Fitting a nanobody to an acidic face of arsenate reductase ArsC

This site on the arsenate reductase ArsC from Sulfurimonas aquatica mixes opposing chemistries. Helical glutamates sit among methionine, proline and isoleucine, with a strand alongside, so a binder has to cover greasy surface without leaving buried charges unpaired.

Target sequence: MNVNKKVLLLCSDNSSLSIIAQAILTKYLSEIDFFSGATKKSKKIDANVIKSLSSHLLWRDEYNSKVYDQNPDINYDLVITLCDKSSKECPKSLSKSTQIQIEYDVPTKNSLSEIEQIIKEMKMELIPIVRNELSE

Starting nanobody: DVQLVESGGGLVQPGGSLRLSCAASGDIFSIALNGWYRQAPGKQRELVATILSDGDADYADSVKGRFTISRDNAKNTVYLQMNSLRPEDTAVYYCNAFVKMTDTGIVNYWGQGTLVTVSS

This is the structural model for those sequences.
Amino acid sequence: MNVNKKVLLLCSDNSSLSIIAQAILTKYLSEIDFFSGATKKSKKIDANVIKSLSSHLLWRDEYNSKVYDQNPDINYDLVITLCDKSSKECPKSLSKSTQIQIEYDVPTKNSLSEIEQIIKEMKMELIPIVRNELSE
Amino acid sequence: DVQLVESGGGLVQPGGSLRLSCAASGDIFSIALNGWYRQAPGKQRELVATILSDGDADYADSVKGRFTISRDNAKNTVYLQMNSLRPEDTAVYYCNAFVKMTDTGIVNYWGQGTLVTVSS
């Protein structure tokens, strides 16, 4: 039985960037378990994020916005902070995991065009970077 | 720190070719991914091409078959060869690099941009 590698994706509120990243990475790197979370306080996932991910066949009903699980016994193989604020807020309970920052601009309006652009960028940039970081 | 400098932009007729260069300098452990973006006036930026350290490349559909990204790892330089240029390729072209620093961070650095104008 293979135990999949576990990757945590963090943003400050888990309402857009980290959900989008989780959906894309889960689809294209199916051998890895991707989780997402807010560093401090979660917000409801934006309706346009759900709509855009659904139109790309990336949405799964199990995705939700939550503060990341603070259990110190959870061991992530990689923690990725997706914005400058989340990297500065990274809690000590995650200090034992390898952490990297891969900075994306937080969408200001969560418009469908902004979310579509982020999806295109993450497909060409985030997937190959994450694949390479975990294969070493 | 890290700096990226683009060159090679200019004015060219439709059907012509240009080669853009982007040289990275500074404290670089490795470059995980290079990219080329473009932004036309009044439009959102768009990712044009990416290349990994092993040469694996990917392209936006709008430029596939006409543009080629390459990199020289010894010089920390990425290139964009642009052939069969069209007026709609007119934009400011930016390079970026996801640079792995000496330890754990991967930081995205951007160049200043170089203008490409395709006009008869």

Every structure and outcome here comes from a prediction model, and none has been tested experimentally. Residues are numbered sequentially along each chain, not by an antibody scheme.

At the start, the binder's framework residues Y37 and R45 engage target E125 and E121. Its L47, T50 and D58 lie against target M124, while its L33 and F98 cover target I129. Each round modifies the current lead and is compared with it.

The first round mutates N to K at position 96, in CDR3, and predicted affinity rises. The asparagine only grazes target E125, whereas lysine packs against it and forms a salt bridge, plausibly compensating a partly covered charge. Binder I106 and N108 also gain contacts with target I100 and the E103 backbone. This becomes the current lead.

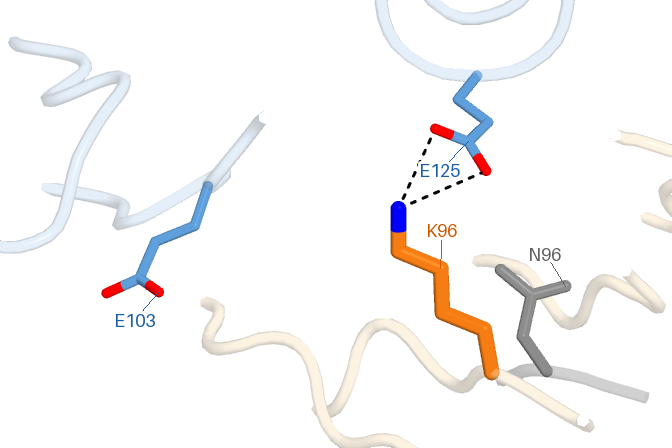
N to K at position 96 beside target E103 and E125, with the old side chain gray, the new one orange and target residues blue. Each close-up shows one of several predicted models, with close polar atoms joined by dashes; a bond that most other predictions lack is treated as absent in the text.

Round two changes N to H at position 108, in CDR3, and computed binding holds level. Histidine keeps the hydrogen bond to the target E103 backbone, packs against target Y104 and hydrogen-bonds to target D105. Binder R45 loses its salt bridge to that aspartate, so the gains may be offset. The lead is unchanged.

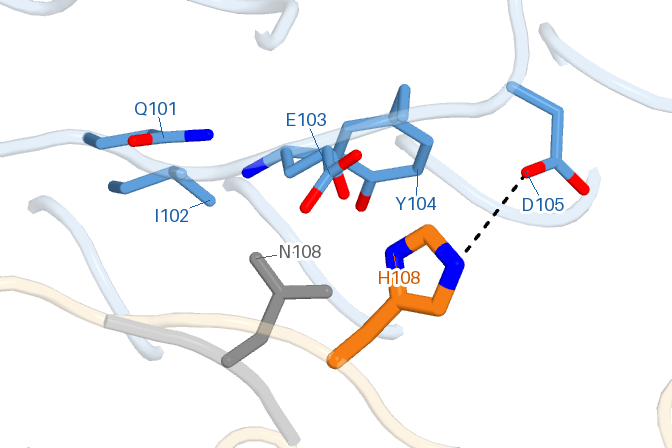
N to H at position 108, with target Q101 through D105.

Round three combines T to L at position 50, in CDR2, with K to H at position 100, in CDR3, and underperforms badly in silico. Leucine extends the threonine's contact with target M124 to E125, while binder Y37 loses packing on both E121 and E125. Histidine reduces a salt bridge with target E133 to a hydrogen bond. Crowding by leucine is possible, but neither mutation is isolated, and both are dropped.

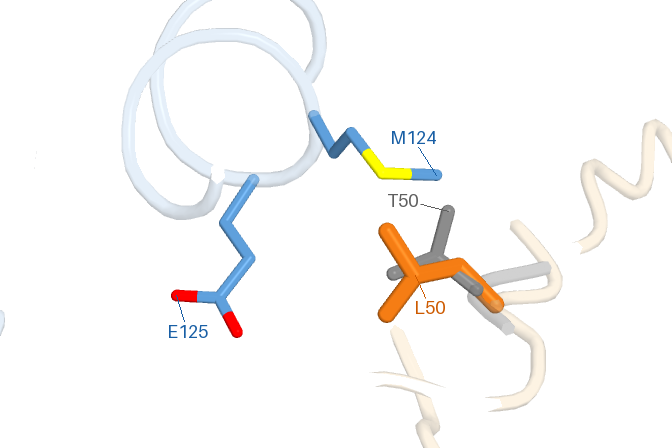
T to L at position 50, with target M124 and E125.

Round four tries K to T at position 100, leaving predicted affinity about the same. Threonine makes no lasting target contact, so the bridge to target E133 appears dispensable and its loss is unlikely to explain round three. The lead keeps its lysine.

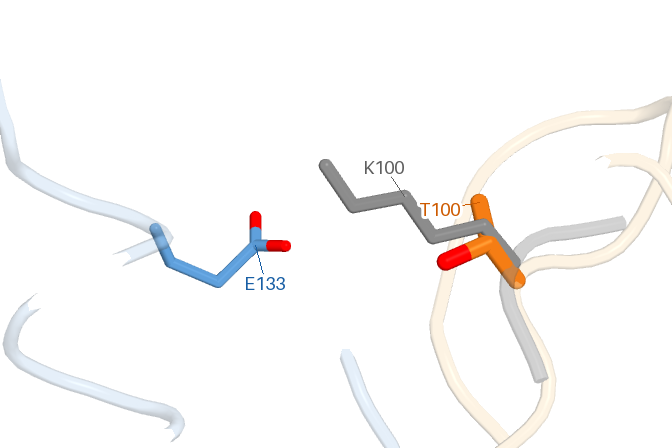
K to T at position 100, with target E133.

In round five, L to Y at position 52, in CDR2, is expected to hurt. Both side chains rest on target P128, but with tyrosine, binder Y37 and L47 stop packing against target E125. The larger ring may disturb the neighboring fit, and leucine stays.

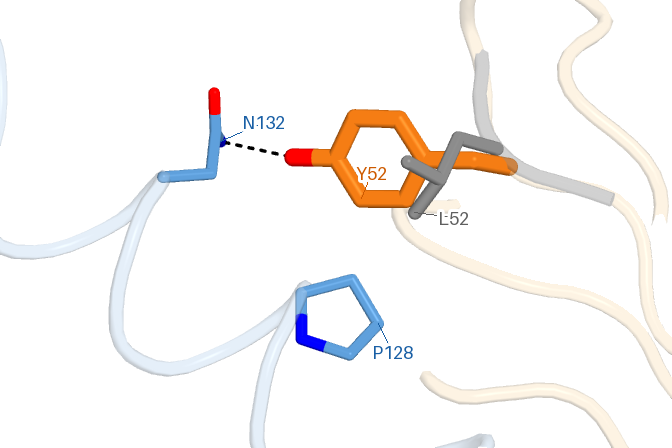
L to Y at position 52, with target P128 and N132.

Round six pairs L to K at position 33, in CDR1, with L to I at position 52, and computed binding drops steeply. Lysine retains the contacts with target E125 and I129 and hydrogen-bonds to the M124 backbone, but forms no salt bridge. Isoleucine loses hold of target P128. An unpaired charge, a poorly fitting branch or both could be responsible, and neither mutation is kept.

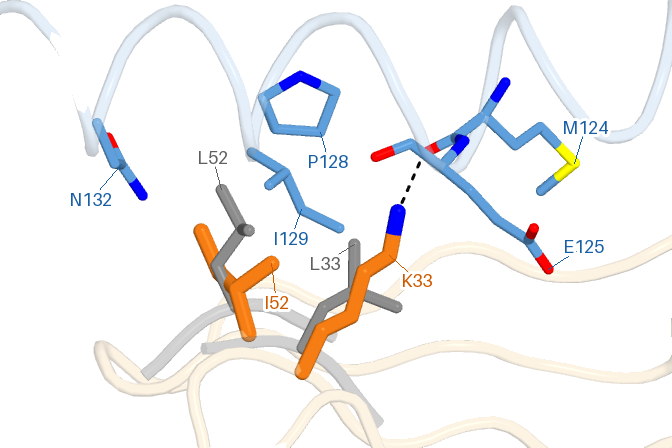
L to K at position 33 and L to I at position 52, with target M124, E125, P128, I129 and N132.

Round seven makes T to M at position 50 and K to N at position 96, and is predicted to bind far worse. The model cannot place this binder reliably, so its new contacts are unknown. The reversion removes the lysine that paired with target E125, and methionine may crowd target M124 where threonine fitted. The pair is discarded.

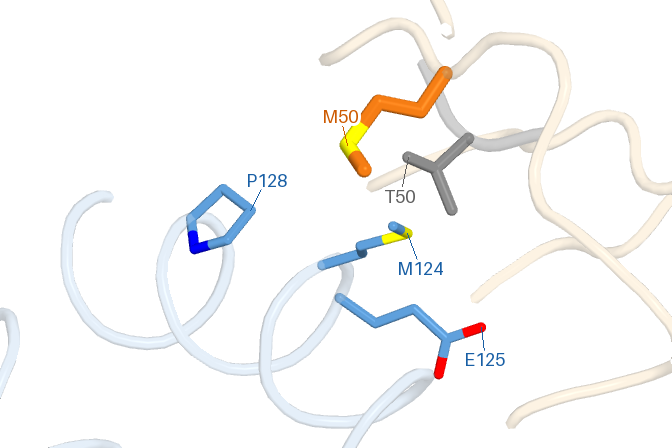
T to M at position 50, with target M124, E125 and P128.

With F to G at position 98 and N to R at position 108, both in CDR3, round eight sends predicted affinity sharply down. No trustworthy pose emerges. Glycine removes a ring that spanned target I102, E125 and I129, a plausible cost, though replacing the asparagine that bonded to target E103 may also matter. The lead stands.

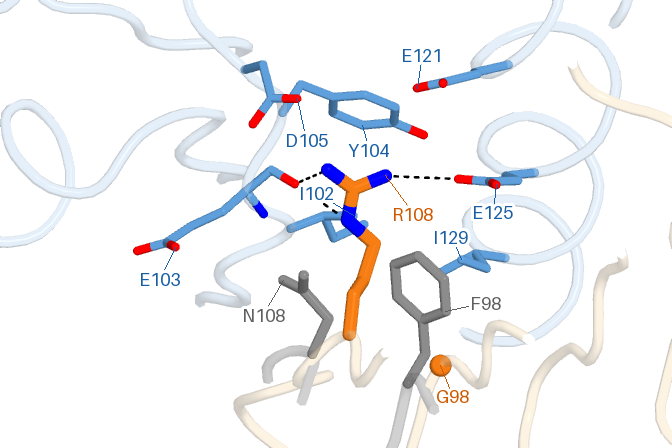
F to G at position 98 and N to R at position 108, with target I102 through D105, E121, E125 and I129.

Round nine introduces G to L at position 105, in CDR3, and outperforms the current lead in silico. Glycine merely brushes target Q99, while leucine packs against target Q101. Binder T104 gains a backbone hydrogen bond to Q101, and binder F98 reaches target Y104. Some contacts elsewhere lapse, but the loop seems better seated along the strand. The mutation is carried forward.

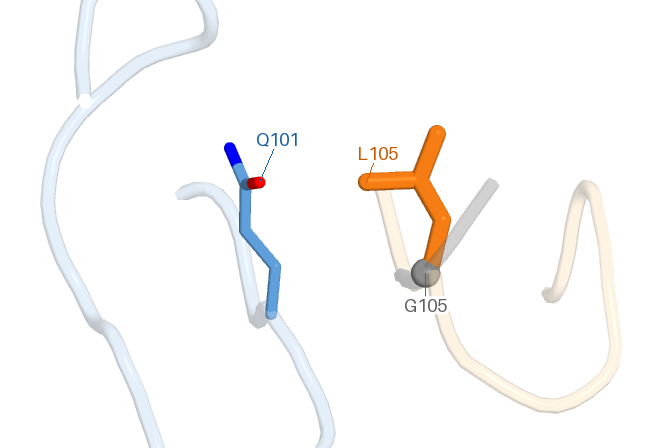
G to L at position 105, with target Q101 and the old binder overlaid on the new pose.

Round ten joins L to Y at position 33 with N to H at position 108, and computed binding goes up. Tyrosine covers target E125 and I129 but gives up leucine's contact with P128. Histidine again adds target Y104 and D105 to the E103 backbone bond. Its earlier neutral result hints that tyrosine contributes, but the lead has changed since, so the credit stays with the pair. Both enter the current lead.

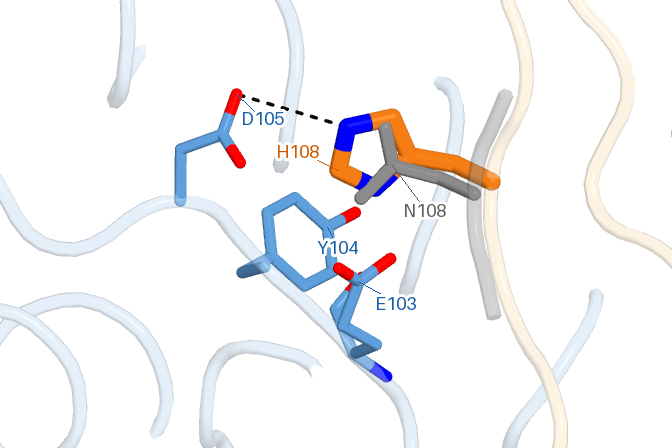
N to H at position 108, with target E103, Y104 and D105.

In round eleven, V to N at position 107, in CDR3, makes little predicted difference. Either side chain lies against target E103, suggesting that this contact need not be hydrophobic. Valine remains.

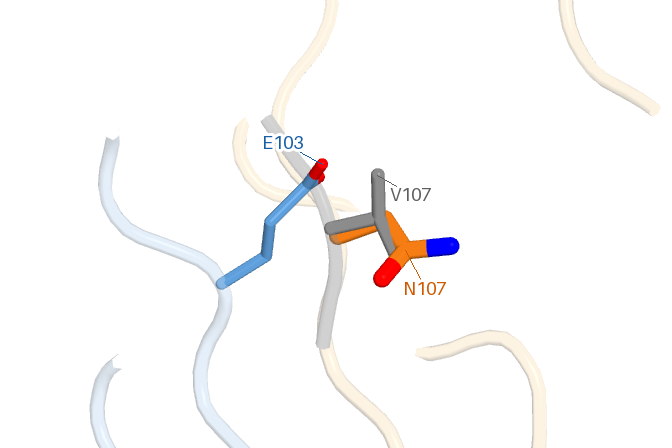
V to N at position 107, with target E103.

Round twelve changes I to H at position 106, in CDR3, and is expected to hurt greatly. The backbone bonds to target Q101 and E103 survive, but side-chain packing moves from target I100 and I102 to I102 and I129. The binder shifts, and its Y37 loses contacts with target E121 and E125. A polar ring probably suits this greasy patch poorly, and isoleucine is retained.

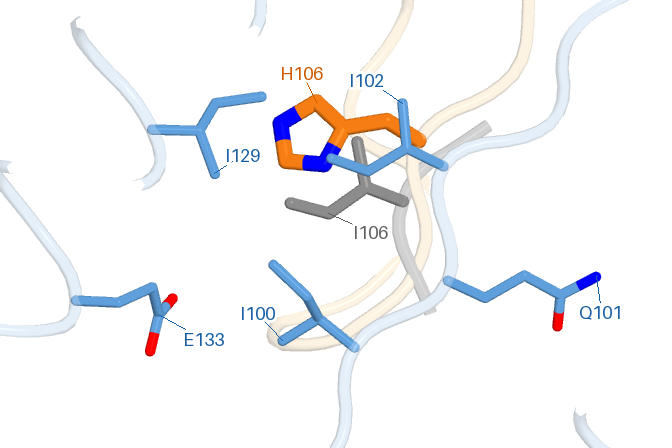
I to H at position 106, with target I100, Q101, I102, I129 and E133.

Round thirteen combines A to R at position 32, in CDR1, with D to E at position 58, in CDR2, and predicted affinity falls a long way. Alanine hardly reaches target I129, whereas arginine forms a salt bridge with target E133. Glutamate loses the aspartate's contact with target M124. The pose moves, gaining target N132 but giving up framework contacts with target S113, Q117 and E121. Either mutation could drive this, and both are set aside.

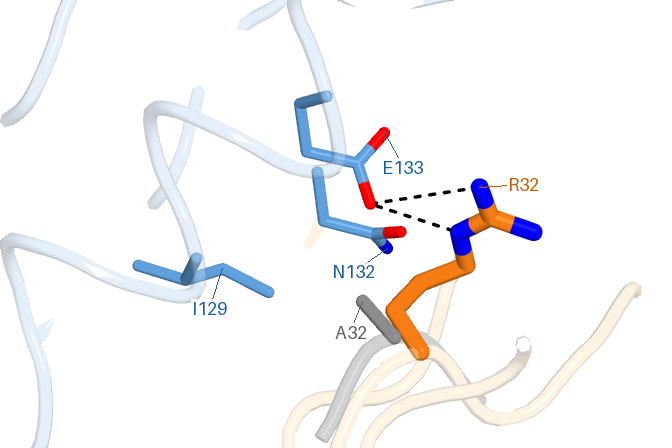
A to R at position 32, with target I129, N132 and E133 and the old binder overlaid on the new pose.

Round fourteen tests T to S at position 104, in CDR3, and performs much like the lead in silico. The hydrogen bond to target Q101 uses only backbone atoms, which may be why the methyl group matters little. Threonine stays.

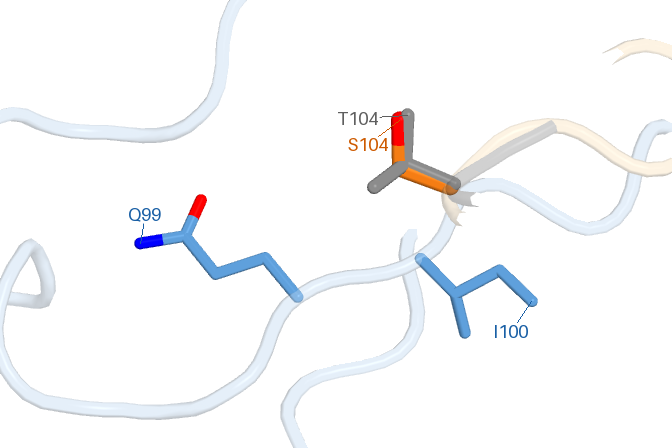
T to S at position 104, with target Q99 and I100.

In round fifteen, V to K at position 107 leaves computed binding essentially unchanged. Lysine packs against target E103 as valine does, without forming a salt bridge, and is not adopted.

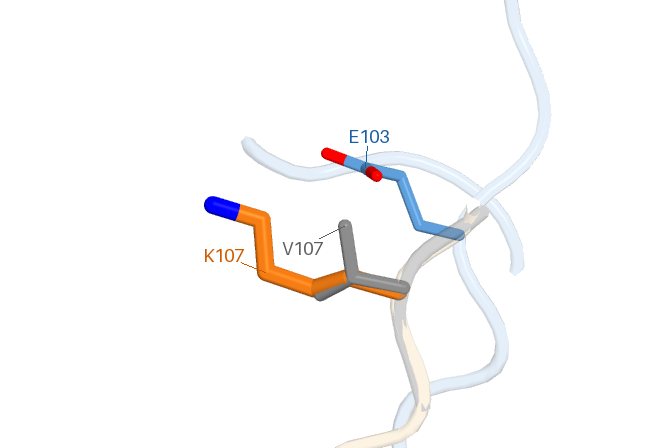
V to K at position 107, with target E103.

The best design is the round ten lead, carrying Y33, K96, L105 and H108. It is predicted to bind far better than the start, with a confidently modelled interface.

Final nanobody: DVQLVESGGGLVQPGGSLRLSCAASGDIFSIAYNGWYRQAPGKQRELVATILSDGDADYADSVKGRFTISRDNAKNTVYLQMNSLRPEDTAVYYCKAFVKMTDTLIVHYWGQGTLVTVSS

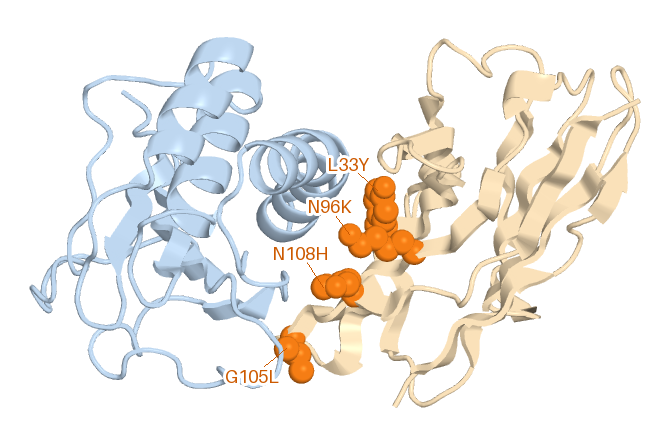
The final complex, with the target pale blue, the binder pale orange and side chains that differ from the start as orange spheres.

For this target, the predictions favor a binder that grips both helix and strand. On the helix, binder K96 and Y37 supply a positive charge and a hydrogen bond for target E125, R45 pairs with target E121, and aromatics at 33 and 98 cover target I129. Along the strand, they favor backbone pairing with target Q101 and E103, aliphatic side chains at binder positions 105 and 106, and histidine at 108 alongside Y33. Binder positions 104 and 107 tolerate the substitutions tried, and the bridge to target E133 looks optional. The predictions argue against a polar ring at 106, replacing leucine at 52 and, less certainly, enlarging T50, removing the ring at 98 or gaining a salt bridge at the expense of the framework's fit.